User: Which surface does my minibinder cover on this Fur family ferric uptake regulator from Rhodomicrobium?

Target: MSTSFTAFPPKDHDHCACLNTALGRAKARCNEQGIKWTALREQVFLEVATSHKPVSAYDLIDVLAKNGKRVAPVSIYRILDVLQSAGLVHRLESRNAFFACMADHGSAAHTITLVCEDCDRVIEAAAPEALQAIAAAAKAANFMMRHTVVEVSGLCADCAAREAPSC

Starting binder: GRRRRRRRWRAEIRIYLYDEETGSRISAVGEFDRRTGDLELSVRLNARARRNPSALAFAIRAVLAVVRVLLRR

In silico complex, binder last:
């Protein structure tokens, strides 16, 4: 994993294999937590997971409607809440949108979110030293960390190459 | 207009730290320029977070920890 905010996988890697692994993990995690894995929850998860861009609730409503499924906005938010509580999706705070967790959801999966400002692609990058330093500072400050979100926006390598100045 | 002035050497770091049980919220936004090394930092502490005298230093350390990762070679 790169330490820069531009480390994105090549577009031509086998995305179907990554999605099947993520789906298997999602089902297993819901089963462990006693969360029902419904067809609609699976469909929403897969729509979020197939997108490399953050997906809003309204994006999901539109995509589901194209597939013949009309879902009220309140239902989409409830599904997203369930998926988020299970650790399967994360909210991108700066954009009010969602992306799928592709990392193994263990205590060792300490990641930061990298967002490209041009193409809106999002990845999770391992940053255990940074998160450990944040946790140590919180302990020294007697601050109990319940929720920590770290987002970094910049340009991915593809977008940075397009913006390279001629000089 | 000014959005075109963001360059490949600039990063915006957003850190949100909150505890819904106590109501404490800390948000920190850093604008880091890798070319110059400059860091521009804004920190918001709600009233509950401000009761902790170390909260500001914590927020600054948190942003710097992310900056260190971005600079690692």

Advisor: It covers a strand and a neighboring helix. The binder's first strand pairs with the target strand from His147 to Ser153, while its third helix lies against target Ala130, Ile134, Ala137, Ala138 and Ala141. All structures and binding outcomes here are computed, not measured.

User: Does the Y18F mutant retain, exceed or fall short of the starting design's binding?

Advisor: It is predicted to retain it. Like tyrosine, phenylalanine at this first-strand position rests against target His147 and shares a backbone hydrogen bond with it, so the hydroxyl seems dispensable. The starting design remains the parent, the best design so far.

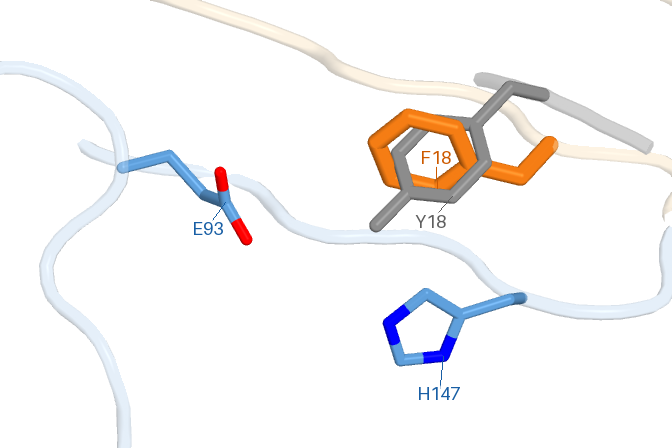
Y18F is shown with target Glu93 and His147, with the old side chain gray, the new one orange and target residues blue. In every panel, a dashed line is a polar contact in that particular model; the discussion ignores those that don't recur across predictions.

User: True or false: D19Q would outperform the parent.

Advisor: False, the two are predicted to tie. This first-strand residue trades a salt bridge with target Arg146 for contact with target Phe143 and a hydrogen bond to the Met144 backbone. The exchange may roughly balance, and the parent stays.

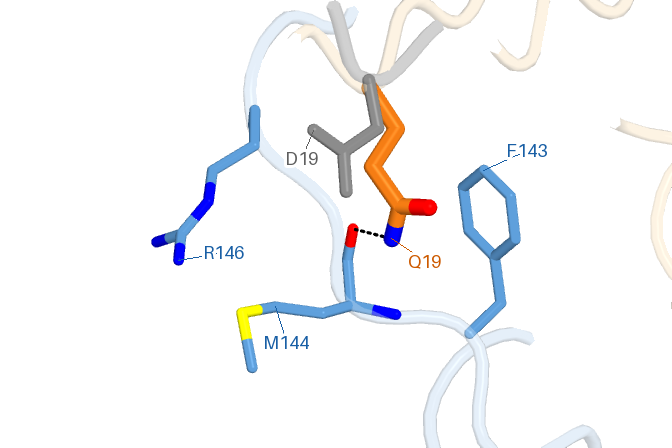
D19Q is shown with target Phe143, Met144 and Arg146.

User: Can I order R5S without worrying about losing binding?

Advisor: Yes, binding is expected to improve. Neither residue at this first-helix position touches the target steadily. Binder Leu17 gains contact with target Phe143, but the link to the mutation is unclear. This mutant becomes the parent.

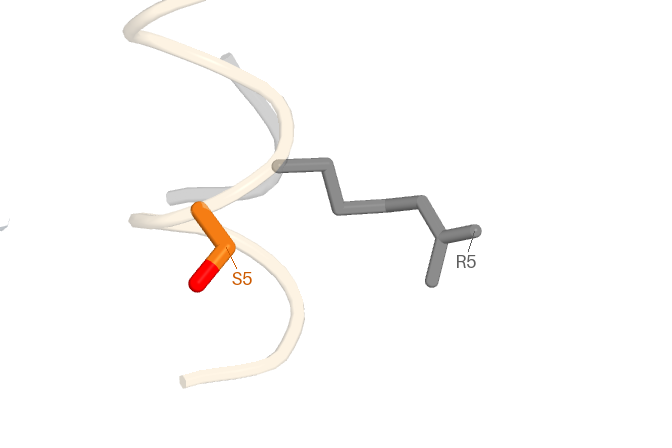
R5S is shown with the old binder laid onto the new pose and no target residue close enough to draw.

User: Say we introduce D19H. Gain, loss or no real change?

Advisor: A predicted loss. In the current parent, Asp19 lies against target Phe143, whereas the mutant cannot be placed reliably. Since glutamine is tolerated in the starting design, histidine's rigid ring may matter more than the missing charge.

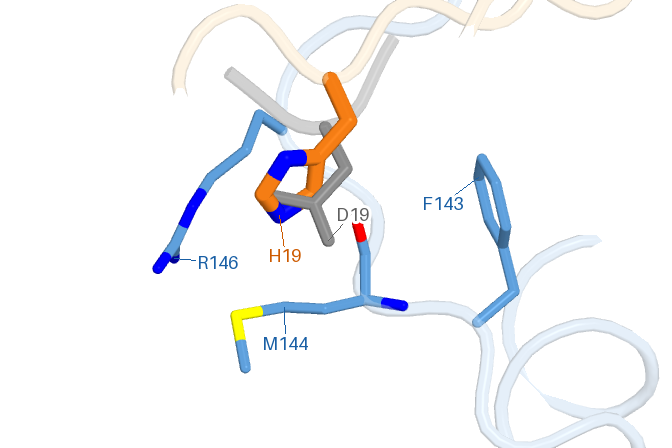
D19H appears beside target Phe143, Met144 and Arg146.

User: Does Y16G weaken or strengthen binding?

Advisor: It weakens predicted binding. Binder Tyr16 contacts target Glu93 and Val149 and pairs with the latter's backbone. The mutant's position is uncertain, but glycine removes the ring and may loosen the pairing strand.

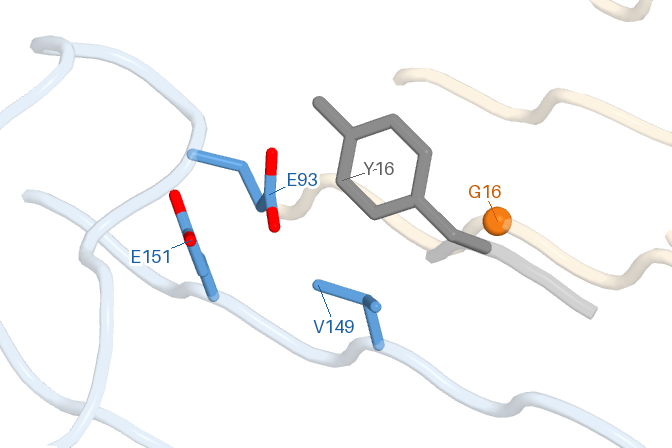
Y16G is shown with target Glu93, Val149 and Glu151.

User: Does N52H match, exceed or fall short of the parent?

Advisor: It falls short in the predictions. Asn52, in a binder loop, hydrogen-bonds to the backbone of target Ala141. Histidine loses that bond and only grazes target Phe143, suggesting that the small amide better suits this helix end.

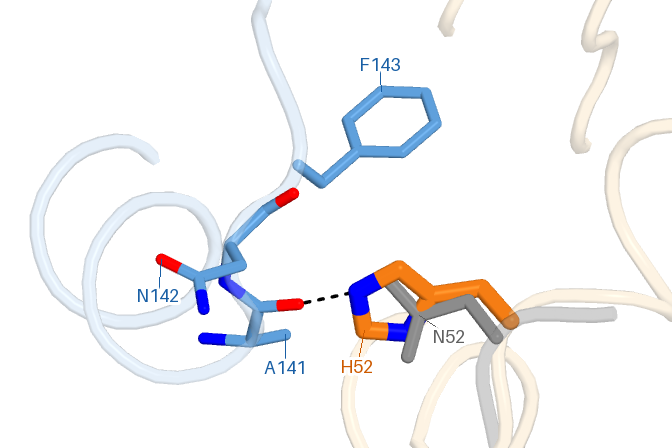
N52H appears with target Ala141, Asn142 and Phe143.

User: True or false: F58H would bind better than the parent.

Advisor: False, it is predicted to bind far worse. Phe58, on the binder's third helix, nestles among target Ile134, Ala137, Ala138, Ala141 and Phe143. No dependable arrangement emerges with histidine, whose smaller, polar ring probably suits this hydrophobic patch poorly.

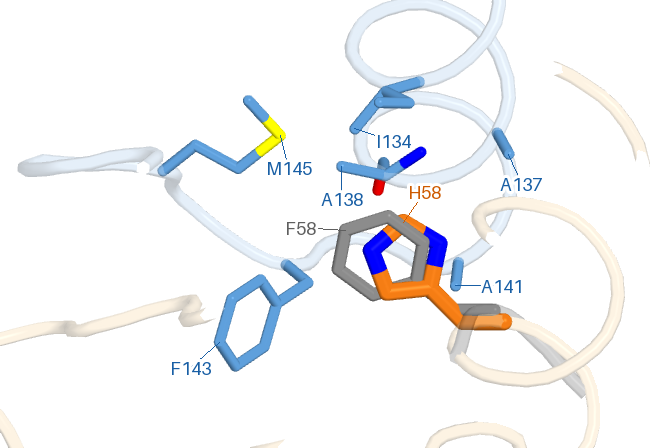
F58H is shown with target Ile134, Ala137, Ala138, Ala141, Phe143 and Met145.

User: Can I order R61Y without risking binding?

Advisor: No, binding is expected to drop. Arg61, also on the third helix, leans on target Ala137. A stiff ring may fit there less well than a flexible chain, though the mutant's placement is too uncertain to tell.

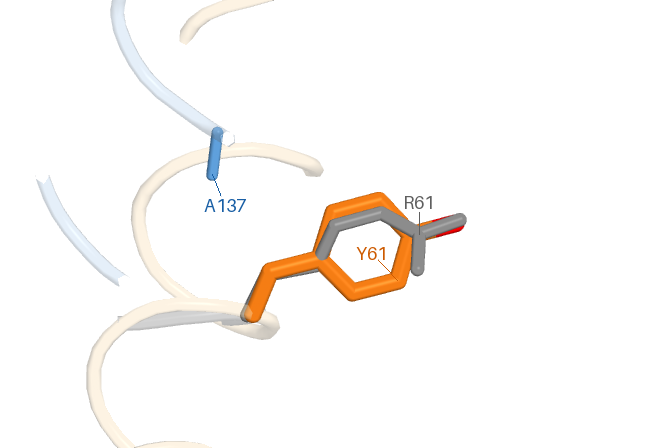
R61Y appears beside target Ala137.

User: Suppose we make R4K. Gain, loss or no real change?

Advisor: No real change is predicted. Arg4, in the binder's first helix, forms salt bridges with target Asp118 and Glu163, while lysine merely brushes Glu163. Those bridges apparently add little. The parent keeps arginine.

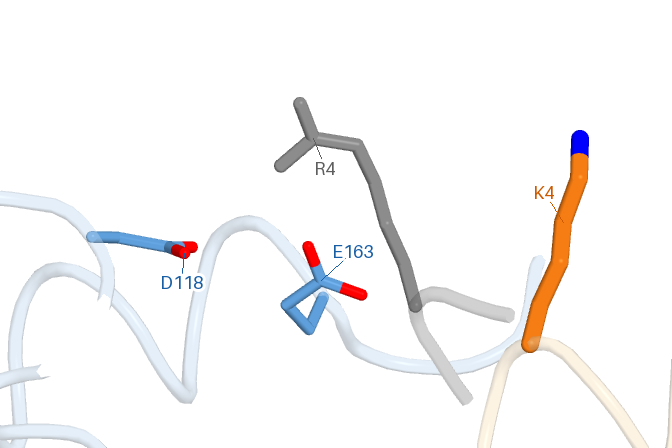
R4K is shown with target Asp118 and Glu163.

User: Does Y18S weaken or strengthen binding?

Advisor: It strengthens modelled binding. Serine keeps the backbone hydrogen bond to target His147, but loses the ring's packing there and the current parent's backbone bond to target Arg146. The ring seems unnecessary, though these contacts do not explain the gain. The mutation carries forward alongside R5S.

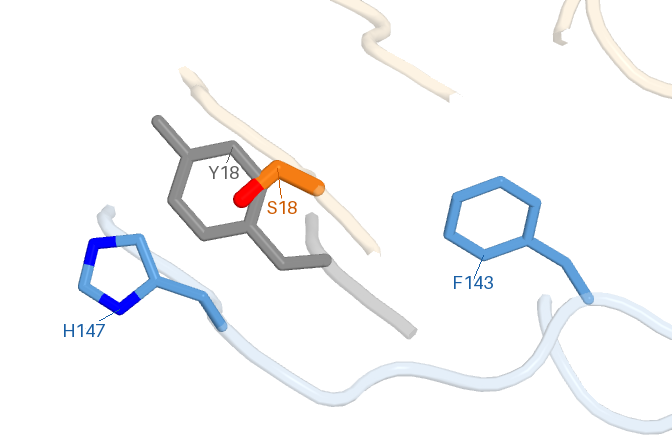
Y18S appears with target Phe143 and His147.

User: Does R34V retain, exceed or fall short of the parent's binding?

Advisor: It is computed to fall short. This loop position has no steady target contact before or after. Binder Arg7 loses a salt bridge with target Glu117, but the cause of the decline remains unclear.

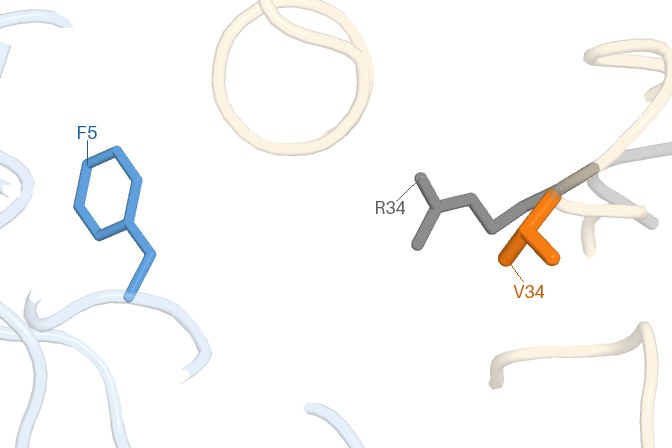
R34V is shown with target Phe5.

User: True or false: I13Y would outperform the parent.

Advisor: False, it is expected to underperform. Both side chains reach target Val152 from the first strand, but other contacts shift. Binder Ile15 moves from target Val150 to Ile134, and binder Asn52 loses its bond to target Ala141. The larger ring may disturb the surrounding fit.

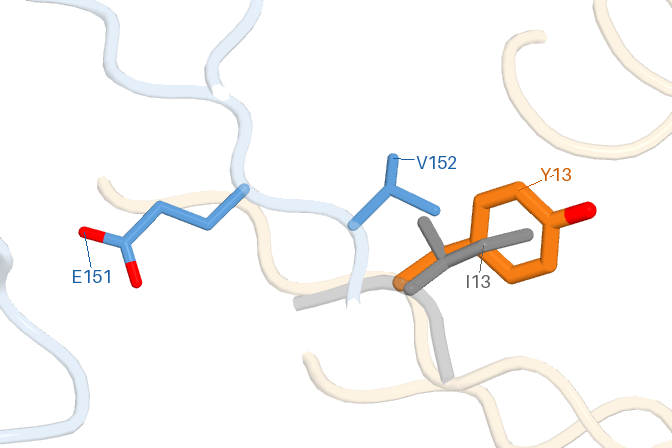
I13Y appears with target Glu151 and Val152.

User: Can I order A65I without losing binding?

Advisor: Yes, predicted binding improves. Ala65, on the binder's third helix, scarcely reaches target Ala130, Ala133 and Ile134. Isoleucine settles against them, probably filling spare hydrophobic space. This mutant becomes the parent.

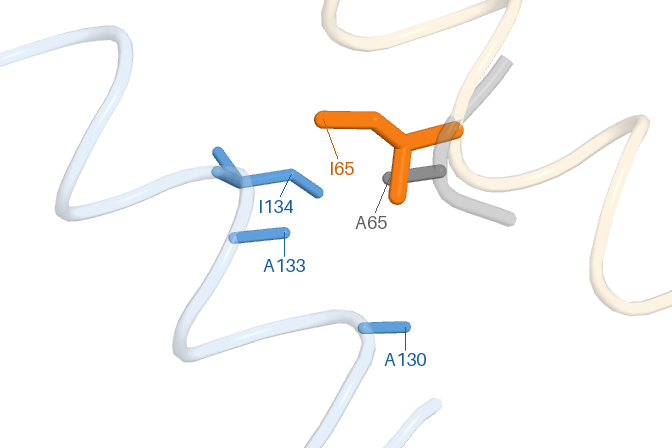
A65I is shown with target Ala130, Ala133 and Ile134.

User: Say we engineer in I13H. Gain, loss or no real change?

Advisor: A large predicted loss. Binder Ile13 rests on target Val152, while the mutant has no trustworthy placement. A polar ring is probably a poor partner for that valine.

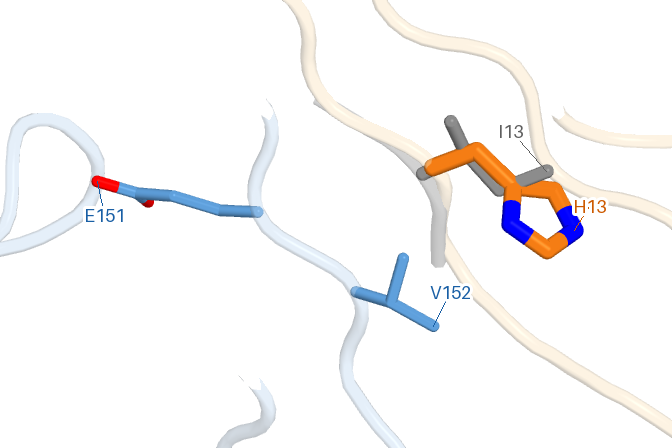
I13H is shown beside target Glu151 and Val152.

User: Does I13E weaken or strengthen binding?

Advisor: It greatly weakens predicted binding. The complex is again uncertain, but replacing the isoleucine against target Val152 could bury a charge. Together, tyrosine, histidine and glutamate suggest that this position needs both compactness and nonpolar character.

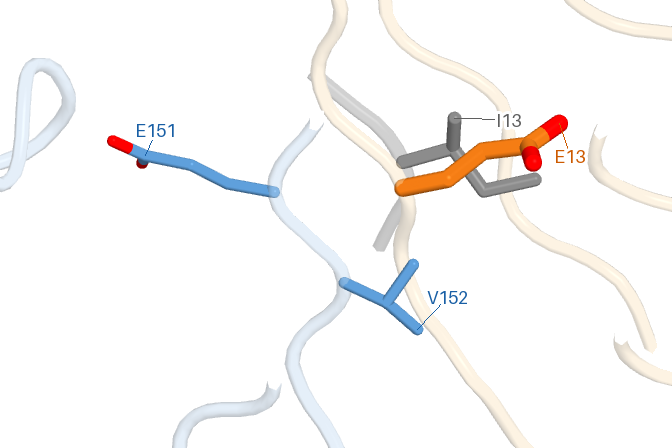
I13E is drawn with target Glu151 and Val152.

User: Does A11Y match, exceed or fall short of the parent?

Advisor: It exceeds it in the predictions. Ala11, on the binder's first strand, only skims target Val152 and Ser153. Tyrosine packs against Val152, plausibly covering more nonpolar surface. The mutation joins the parent.

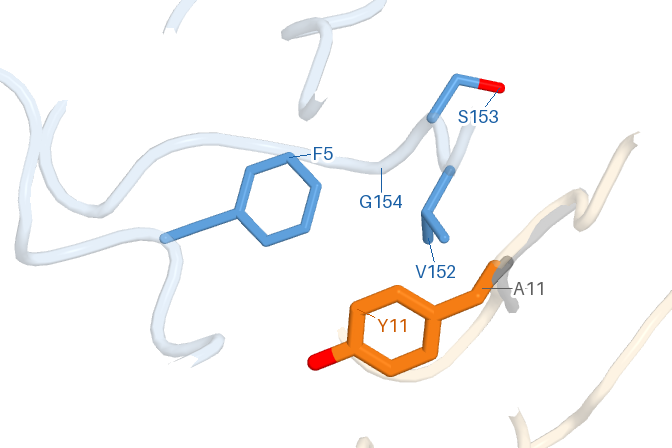
A11Y appears with target Phe5, Val152, Ser153 and Gly154.

User: True or false: Y11D would outperform that parent.

Advisor: False, it is predicted to underperform. Aspartate gives up the packing on target Val152 and hardly reaches Ser153 and Gly154. Binder Arg7 also loses salt bridges to target Asp118 and Glu163. Gains elsewhere, including binder Asp19's bridge to target Arg146, apparently do not compensate, so tyrosine stays.

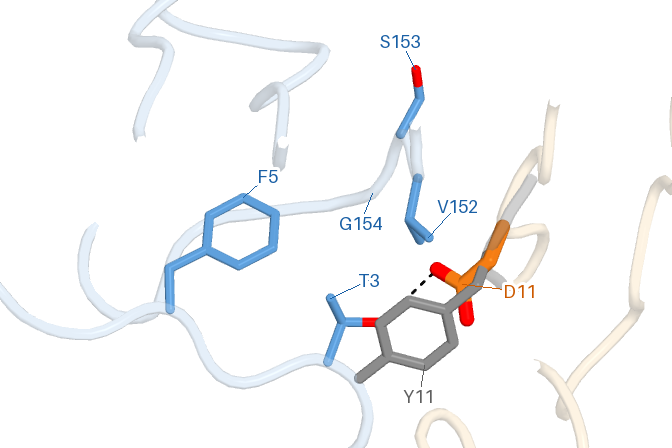
Y11D is shown with target Thr3, Phe5, Val152, Ser153 and Gly154.

User: Which design is best overall?

Advisor: The one combining R5S, A11Y, Y18S and A65I. Its predicted binding is far better than the starting design's, and its interface is modelled with confidence.

Final binder: GRRRSRRRWRYEIRIYLSDEETGSRISAVGEFDRRTGDLELSVRLNARARRNPSALAFAIRAVLIVVRVLLRR

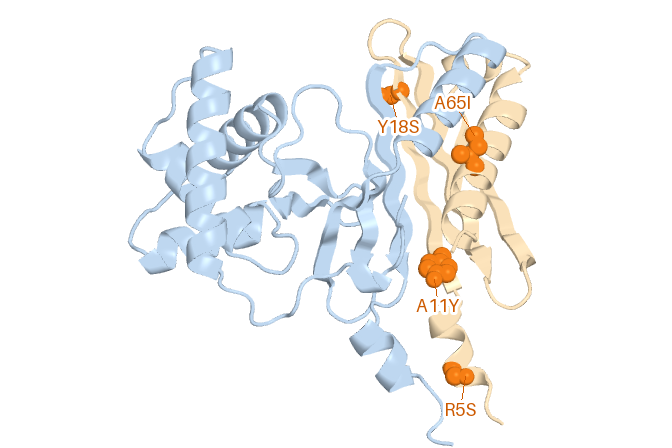
The final complex shows the target in pale blue and the binder in pale orange, with side chains that differ from the start as orange spheres.

User: What does this target want from a binder?

Advisor: The predictions favor a paired strand supported by hydrophobic packing. On that strand, binder Tyr11 and the compact Ile13 cover target Val152, while binder Tyr16 covers target Val149. Position 18 pairs through its backbone and does well with a small serine.

On the binder's third helix, they favor aromatic Phe58 and branched Ile65 against the patch around target Ile134, and arginine over tyrosine at position 61. Binder Asn52 supplies an amide for the target backbone at Ala141. Serine at binder position 5 and arginine at 34 are also preferred, for unclear reasons.

Above all, the predictions argue against histidine or glutamate at binder position 13 and histidine at 58. They also disfavor aspartate at 11, tyrosine at 13, glycine at 16, and histidine at 19 or 52.